# Mutating a minibinder against a Psychrosphaera response regulator

The target was a response regulator from Psychrosphaera, possibly a single domain of the full protein.

Target sequence: MKKIKILLVDDEEFNFEMLALSLGERFELCYVSSGQKALQKTIVNKPDILLLDVCMPGIDGYDTCRLLKNTPETSQIPVIMLSGLEAETDKKEGFAAGCDDYVTKPFDMTELIEKIERYTVKKK

Starting binder sequence: SMSMEEKLRFKTRPLPRNIARLEREIAETRESDMDGKDKEEEIASLERKIVESIITFEKNAAYVIENN

Folding the sequences together gives this model.
Amino acid sequence: MKKIKILLVDDEEFNFEMLALSLGERFELCYVSSGQKALQKTIVNKPDILLLDVCMPGIDGYDTCRLLKNTPETSQIPVIMLSGLEAETDKKEGFAAGCDDYVTKPFDMTELIEKIERYTVKKK
Amino acid sequence: SMSMEEKLRFKTRPLPRNIARLEREIAETRESDMDGKDKEEEIASLERKIVESIITFEKNAAYVIENN
């Protein structure tokens, strides 16, 4: 049975290490460390969902989300934004950039898994 | 499921390694030519990352233990 494929875009590798240990048997988890590499990785990897950090050096999460949603090959892939900033102000900018949902870091693993399944189960 | 050996590795290695990296970055920032105000902000940011790493580790560990 093919696992749901998640692409994590986050400049802190520790976050990938933690998610890989907790999610790796349930989901197929892939990783890039920058927004600059996210589009190409998404096109090649074809994930079922993206987890996209807001605060990254270079291209931030909002610009990355806009790029993904404005690119026909990737525009239909659900995007959950991950933020350590104040939720209300970041939510407005995230949804304006086209994201599908939002989770505040440090996130609750149960909440994160429920959201991943919500956006991937609906498409099946 | 995660084996007992994997659970022990989860609890004992990733967090100390990440904290050591962040403390080294703080020391490097203190020794840099960065402007004093920018230096203070960078150190504060790195210190917040240490706290975030601890909380992230604890949340992931609790999930793994409860689901294995």

All structures and outcomes described here were predicted by computation, and none was measured in an experiment.

## 1. Candidate K11M

For the binder mutation K11M, the predicted call was much better binding than the starting design. K11, in the binder's first helix, had made no lasting contact with the target, whereas methionine lay against target M18, L21 and S22. A flexible, nonpolar side chain probably suited this largely hydrophobic patch better than a charged one.

Elsewhere, binder K7 gained a salt bridge to target E25, and binder P14 reached target E17. Binder K59 lost its hydrogen bond to the backbone of target P106 but met target F107. The candidate became the parent, the design on which further mutations were made.

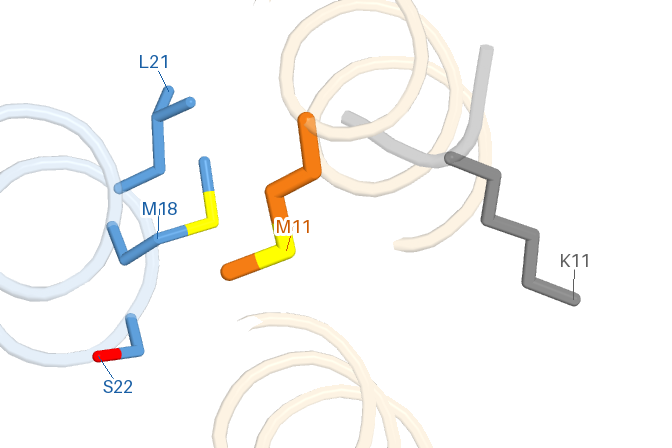
K11M beside target M18, L21 and S22, with the old binder laid onto the new pose, the old side chain in gray, the new one in orange and target residues in blue. The close-ups each come from a single predicted structure, whose polar contacts are dashed; some don't hold up in repeat predictions, and the text doesn't count them.

## 2. Candidate P14H

P14H appeared beneficial to predicted binding. The proline, in the first helix, had rested against target F14, E17 and M18, while histidine only grazed target F14 and E17. Binder M11 also lost touch with target S22, binder F57 eased away from target M18, and a salt bridge between binder R17 and target E17 disappeared.

These losses did not explain the gain. Proline lacks the amide hydrogen needed for regular helical hydrogen bonding, so replacing it may have helped the helix. The parent now carried K11M/P14H.

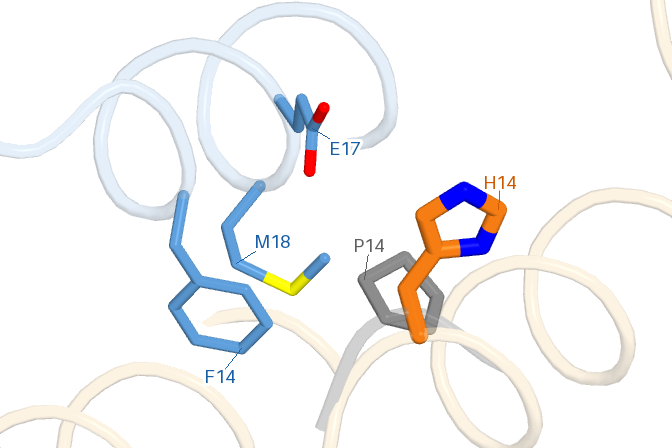
P14H with target F14, E17 and M18.

## 3. Candidate I55V

As far as predicted binding went, I55V was neutral. Isoleucine and valine both touched P106, in a target loop, from the binder's second helix. Valine is shorter by one carbon but similarly branched and nonpolar, which was apparently enough for this contact. The parent was retained.

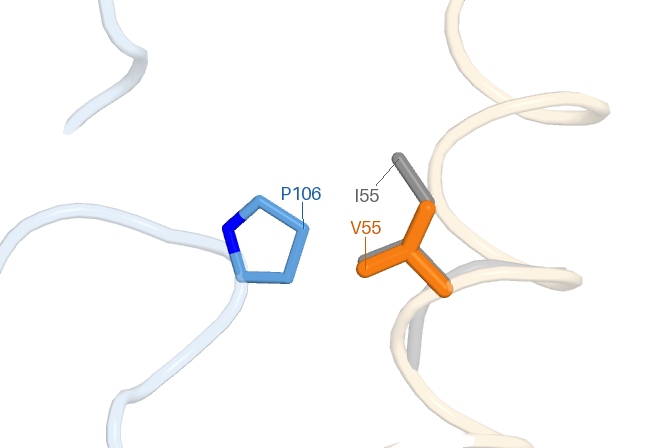
I55V with target P106.

## 4. Candidate Y63D

The Y63D variant's computed affinity was far lower than the parent's. Y63, late in the second helix, had spread across target S22, L23, M109 and I113, and aspartate reached only M109. Binder N60 also lost its packing against target S22 and M109, and binder V64 left target S22, although binder K59 gained contact with target P106.

A short, charged side chain probably left this mostly nonpolar surface uncovered and was costly to strip of water. The mutation was discarded.

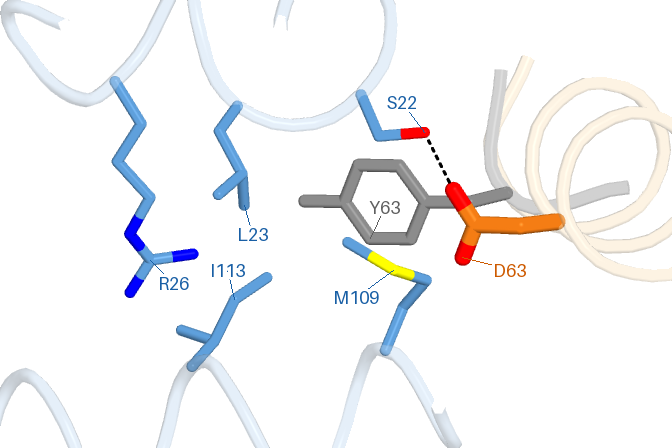
Y63D with target S22, L23, R26, M109 and I113.

## 5. Candidate K49Y

With K49Y, the binder was predicted to hold the target far less tightly. From the second helix, K49 had formed salt bridges with target D11 and E12 and had also lain along E12. The tyrosine variant could not be placed reliably on the target, so its contacts were unknown. The likeliest cause was the loss of a positive charge facing an acidic loop, though the ring's bulk may have contributed. The parent kept its lysine.

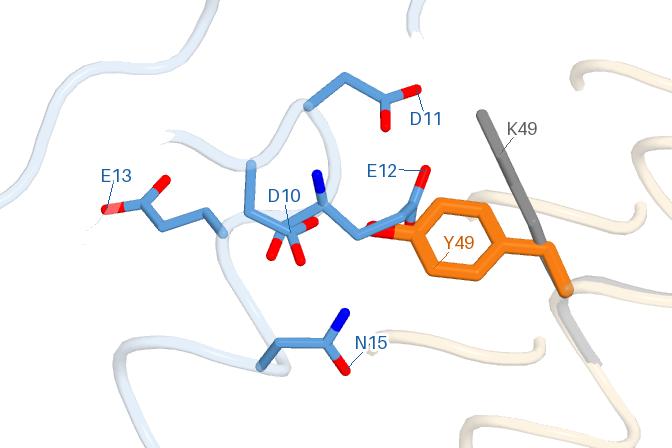
K49Y laid onto the parent's pose, near target D10, D11, E12, E13 and N15.

## 6. Candidate K49R

The binder with K49R roughly matched the parent in predicted binding. Arginine kept the salt bridge to target E12, but not the one to D11. Meanwhile, binder M11 regained target S22, and binder H14 settled against target F14 and E17.

Taken with the tyrosine result, this suggested that position 49 needed a long, positively charged side chain, with either lysine or arginine serving. K49R was not carried forward.

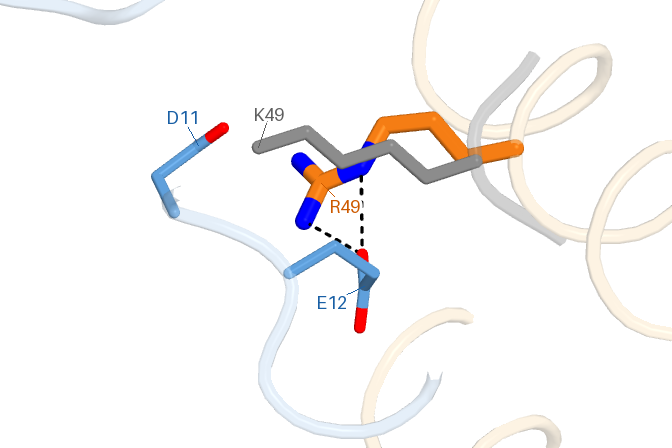
K49R with target D11 and E12.

## 7. Candidate Y63H

For Y63H, the predicted call was worse binding. Histidine retained the tyrosine's contacts with target S22 and M109 but did not reach L23 or I113. Its smaller, more polar ring presumably covered the hydrophobic surface less well, although the penalty was milder than with aspartate. Tyrosine stayed in the parent.

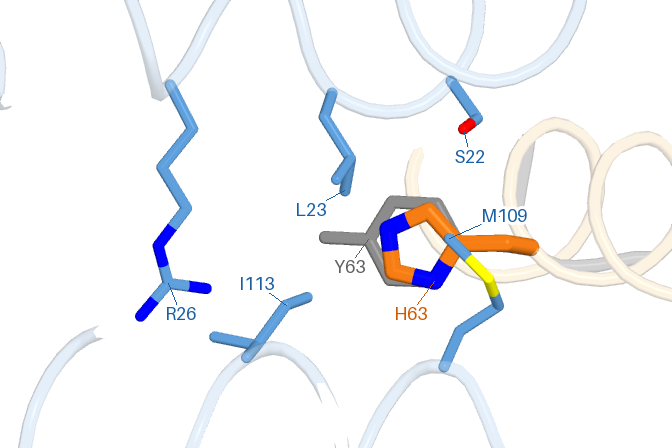
Y63H with target S22, L23, R26, M109 and I113.

## 8. Candidate Y63I

Y63I appeared strongly detrimental to predicted binding. Like histidine, isoleucine touched target S22 and M109 and missed L23 and I113. Being nonpolar was thus apparently not enough here. Isoleucine fared worse than histidine with the same partners, perhaps because a flat ring fitted the site better than a side chain branching close to the backbone. The parent was unchanged.

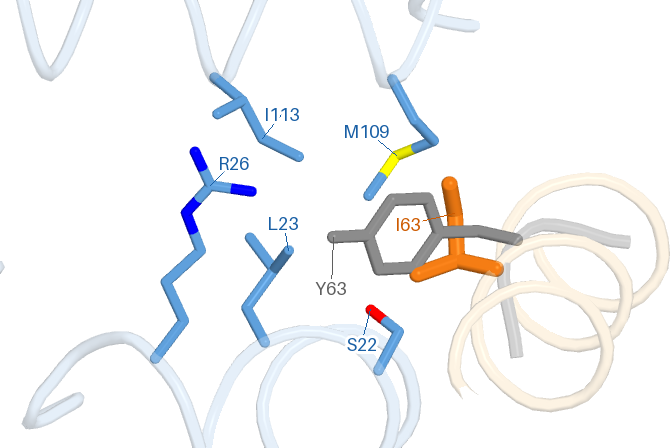
Y63I with target S22, L23, R26, M109 and I113.

## 9. Candidate M11V

In terms of predicted binding, M11V was highly detrimental. Valine touched target M18 and L21, just as methionine did in the parent, so the partners at this position did not account for the drop. Farther away, binder N60 lost its packing against target S22 and M109, and binder Y63 lost target L23, while binder K59 gained target P106.

Valine is shorter than methionine and less favorable in a helix, and it may have altered how both helices sat on the target. Of the residues seen at position 11, only methionine combined length with a nonpolar tip, and it was retained.

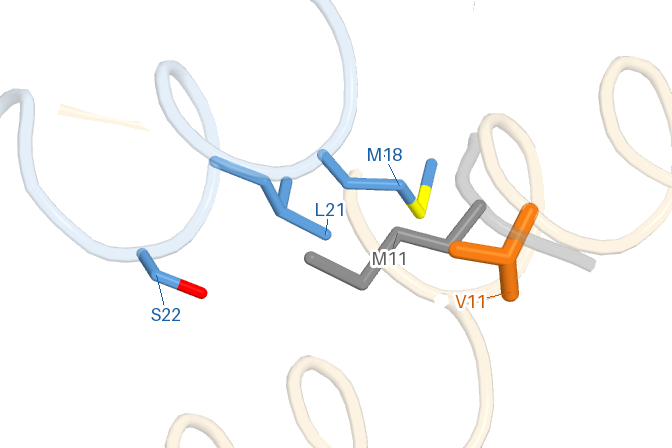
M11V with target M18, L21 and S22.

## 10. Candidate E40R

The E40R variant's expected affinity was about the same as the parent's. Neither glutamate nor arginine made a persistent contact with the target from this part of the second helix. Distance from the interface probably explained why even a reversal of charge mattered so little. The mutation was not adopted.

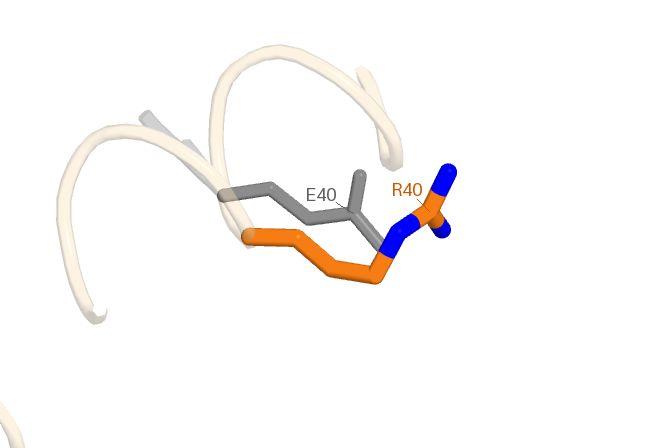
E40R, with no target residue close enough to be drawn.

## 11. Candidate R21Y

With R21Y, the binder was modelled as binding much more weakly. Binder R21, in the first helix, had formed a salt bridge with target E12, and no trustworthy arrangement of the complex emerged once it was replaced. The result echoed K49Y: in each case, a neutral ring displaced a positive partner of E12. Both charges therefore seemed important for positioning the binder at the acidic loop. The parent kept its arginine.

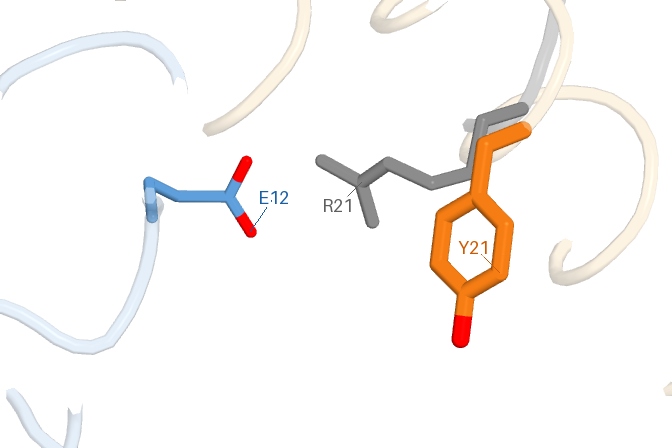
R21Y laid onto the parent's pose, near target E12.

## 12. Candidate K7N

The binder with K7N fell far short of the parent in predicted binding. K7, early in the first helix, had lain against target L21 and formed a salt bridge with target E25. Asparagine instead made a hydrogen bond to the backbone of target L21. New contacts from binder M11 to target S22, and from binder H14 to target F14 and E17, did not compensate.

Lysine probably did two jobs, covering the leucine with its hydrocarbon stem and pairing with the glutamate through its charged tip. The short, neutral amide could do neither, and K7N was discarded.

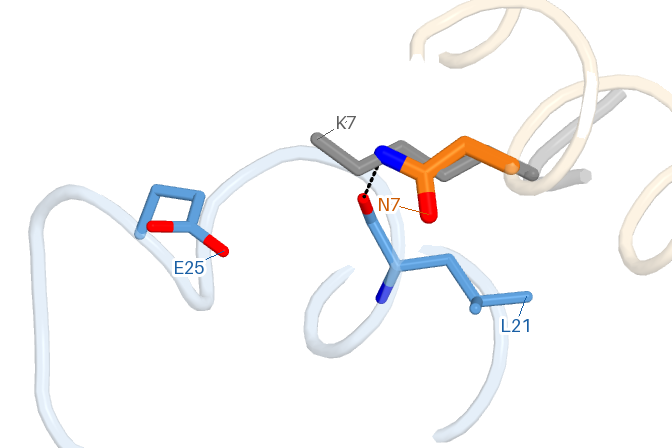
K7N with target L21 and E25.

## 13. Candidate Y63F

For Y63F, the predicted call was no real difference. Phenylalanine preserved the contacts with target S22, L23, M109 and I113. Because it is tyrosine without the hydroxyl, the comparison suggested that the large aromatic ring did most of the work. This agreed with aspartate, histidine and isoleucine, all of which had failed to reach target L23 and I113. With nothing gained, the parent kept Y63.

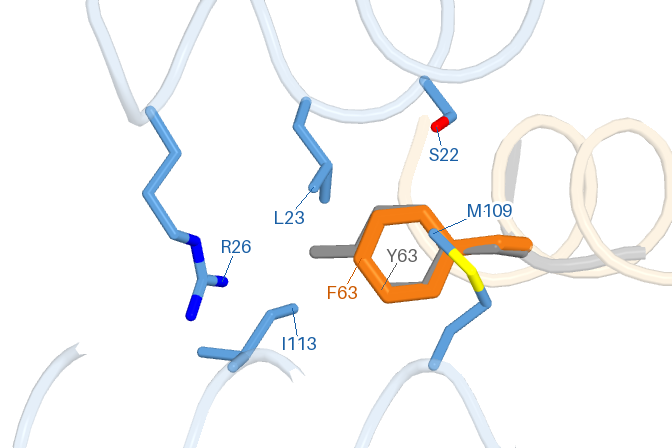
Y63F with target S22, L23, R26, M109 and I113.

## 14. Candidate N60H

N60H appeared inconsequential for predicted binding. In the second helix, N60 had contacted target M18, S22 and M109 and formed a hydrogen bond with S22. Histidine kept these interactions, reached target L19 and added a hydrogen bond to the backbone of target M18. Elsewhere, the backbone of binder M2 formed a hydrogen bond with target E25, binder M11 met target S22, and binder H14 met target F14.

The added contacts brought no evident benefit, possibly because burying more polar atoms offset their value. The parent was retained.

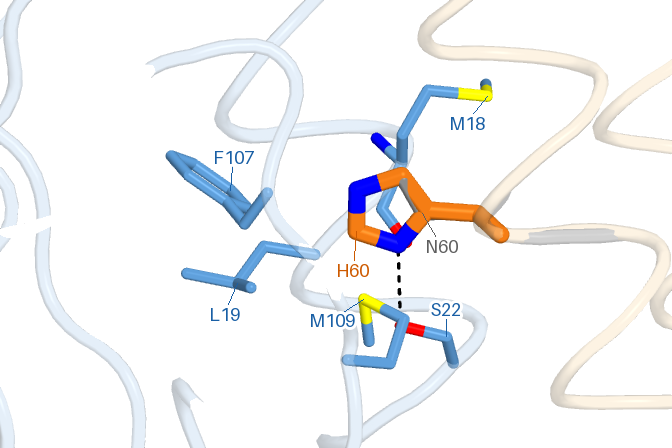
N60H with target M18, L19, S22, F107 and M109.

## 15. Candidate F57I

Where predicted binding was concerned, F57I was severely detrimental. F57, in the second helix, had only brushed target F14 and M18, and isoleucine actually made fuller contact with both. Binder F10 also gained target M18, but binder L15 lost target F14 and binder N60 lost its packing against target S22.

The contacts at position 57 did not explain the decline. The phenyl ring may have supported neighboring binder side chains or the spacing of the helices. It remained in the parent.

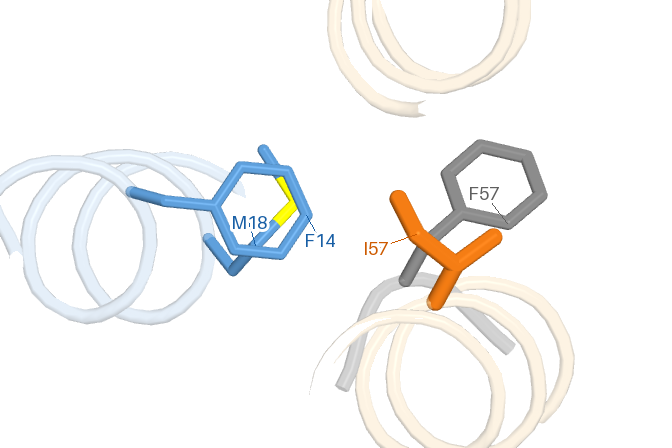
F57I with target F14 and M18.

## 16. Candidate P16A

The P16A variant's predicted affinity was higher than the parent's. Neither proline nor alanine held a contact with the target from this site in the first helix. However, binder M11 regained target S22, and binder H14 lay against target F14 and E17, while binder K49 lost its salt bridge to target D11.

Similar gains had appeared in candidates that did not improve, so they could hardly be the whole explanation. Alanine strongly favors a helix, and replacing the proline may have steadied the segment carrying these interface residues. P16A was carried forward.

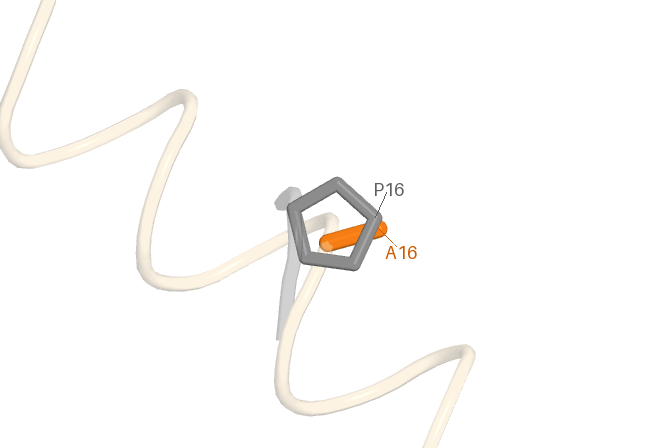
P16A, with no target residue close enough to be drawn.

## The final design

The best design overall carried K11M/P14H/P16A and was predicted to bind far better than the starting design. In its confidently modelled interface, binder H14 also touched target M18 and formed a hydrogen bond with target E17, and binder R17 formed a salt bridge with that same glutamate.

Final binder sequence: SMSMEEKLRFMTRHLARNIARLEREIAETRESDMDGKDKEEEIASLERKIVESIITFEKNAAYVIENN

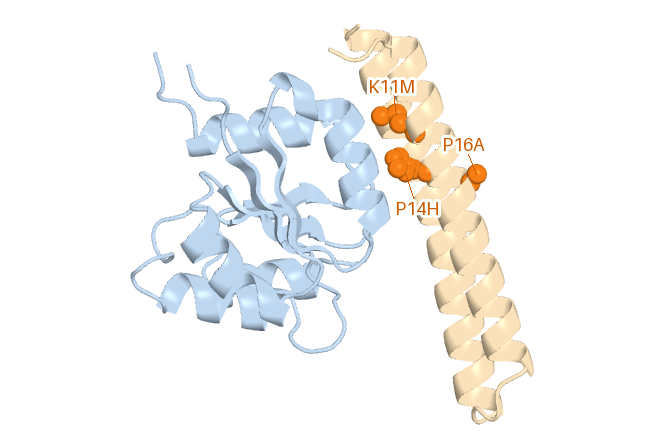
The final complex, with the target in pale blue, the binder in pale orange and the side chains changed by K11M/P14H/P16A as orange spheres.

## What this target wants from a binder

The predictions favored nonpolar coverage of the target's helical surface. At binder position 11, long, flexible methionine suited target M18, L21 and S22. Position 63 called for tyrosine or phenylalanine, large enough to reach target L23 and I113 as well as S22 and M109. Phenylalanine was preferred to isoleucine at position 57, despite its light contact.

Around this surface, the predictions favored long, positive side chains facing the target's acids: binder K7 at target E25, and binder R21 together with lysine or arginine at position 49 at target E12. They also favored histidine at binder position 14 and alanine at 16 over the original prolines. Valine at 55, histidine at 60 and arginine at 40 were tolerated without predicted benefit.

The changes to avoid, by these predictions, were neutral replacements for the salt-bridging residues, smaller side chains at binder position 63, and side chains branching near the backbone at 11 and 57.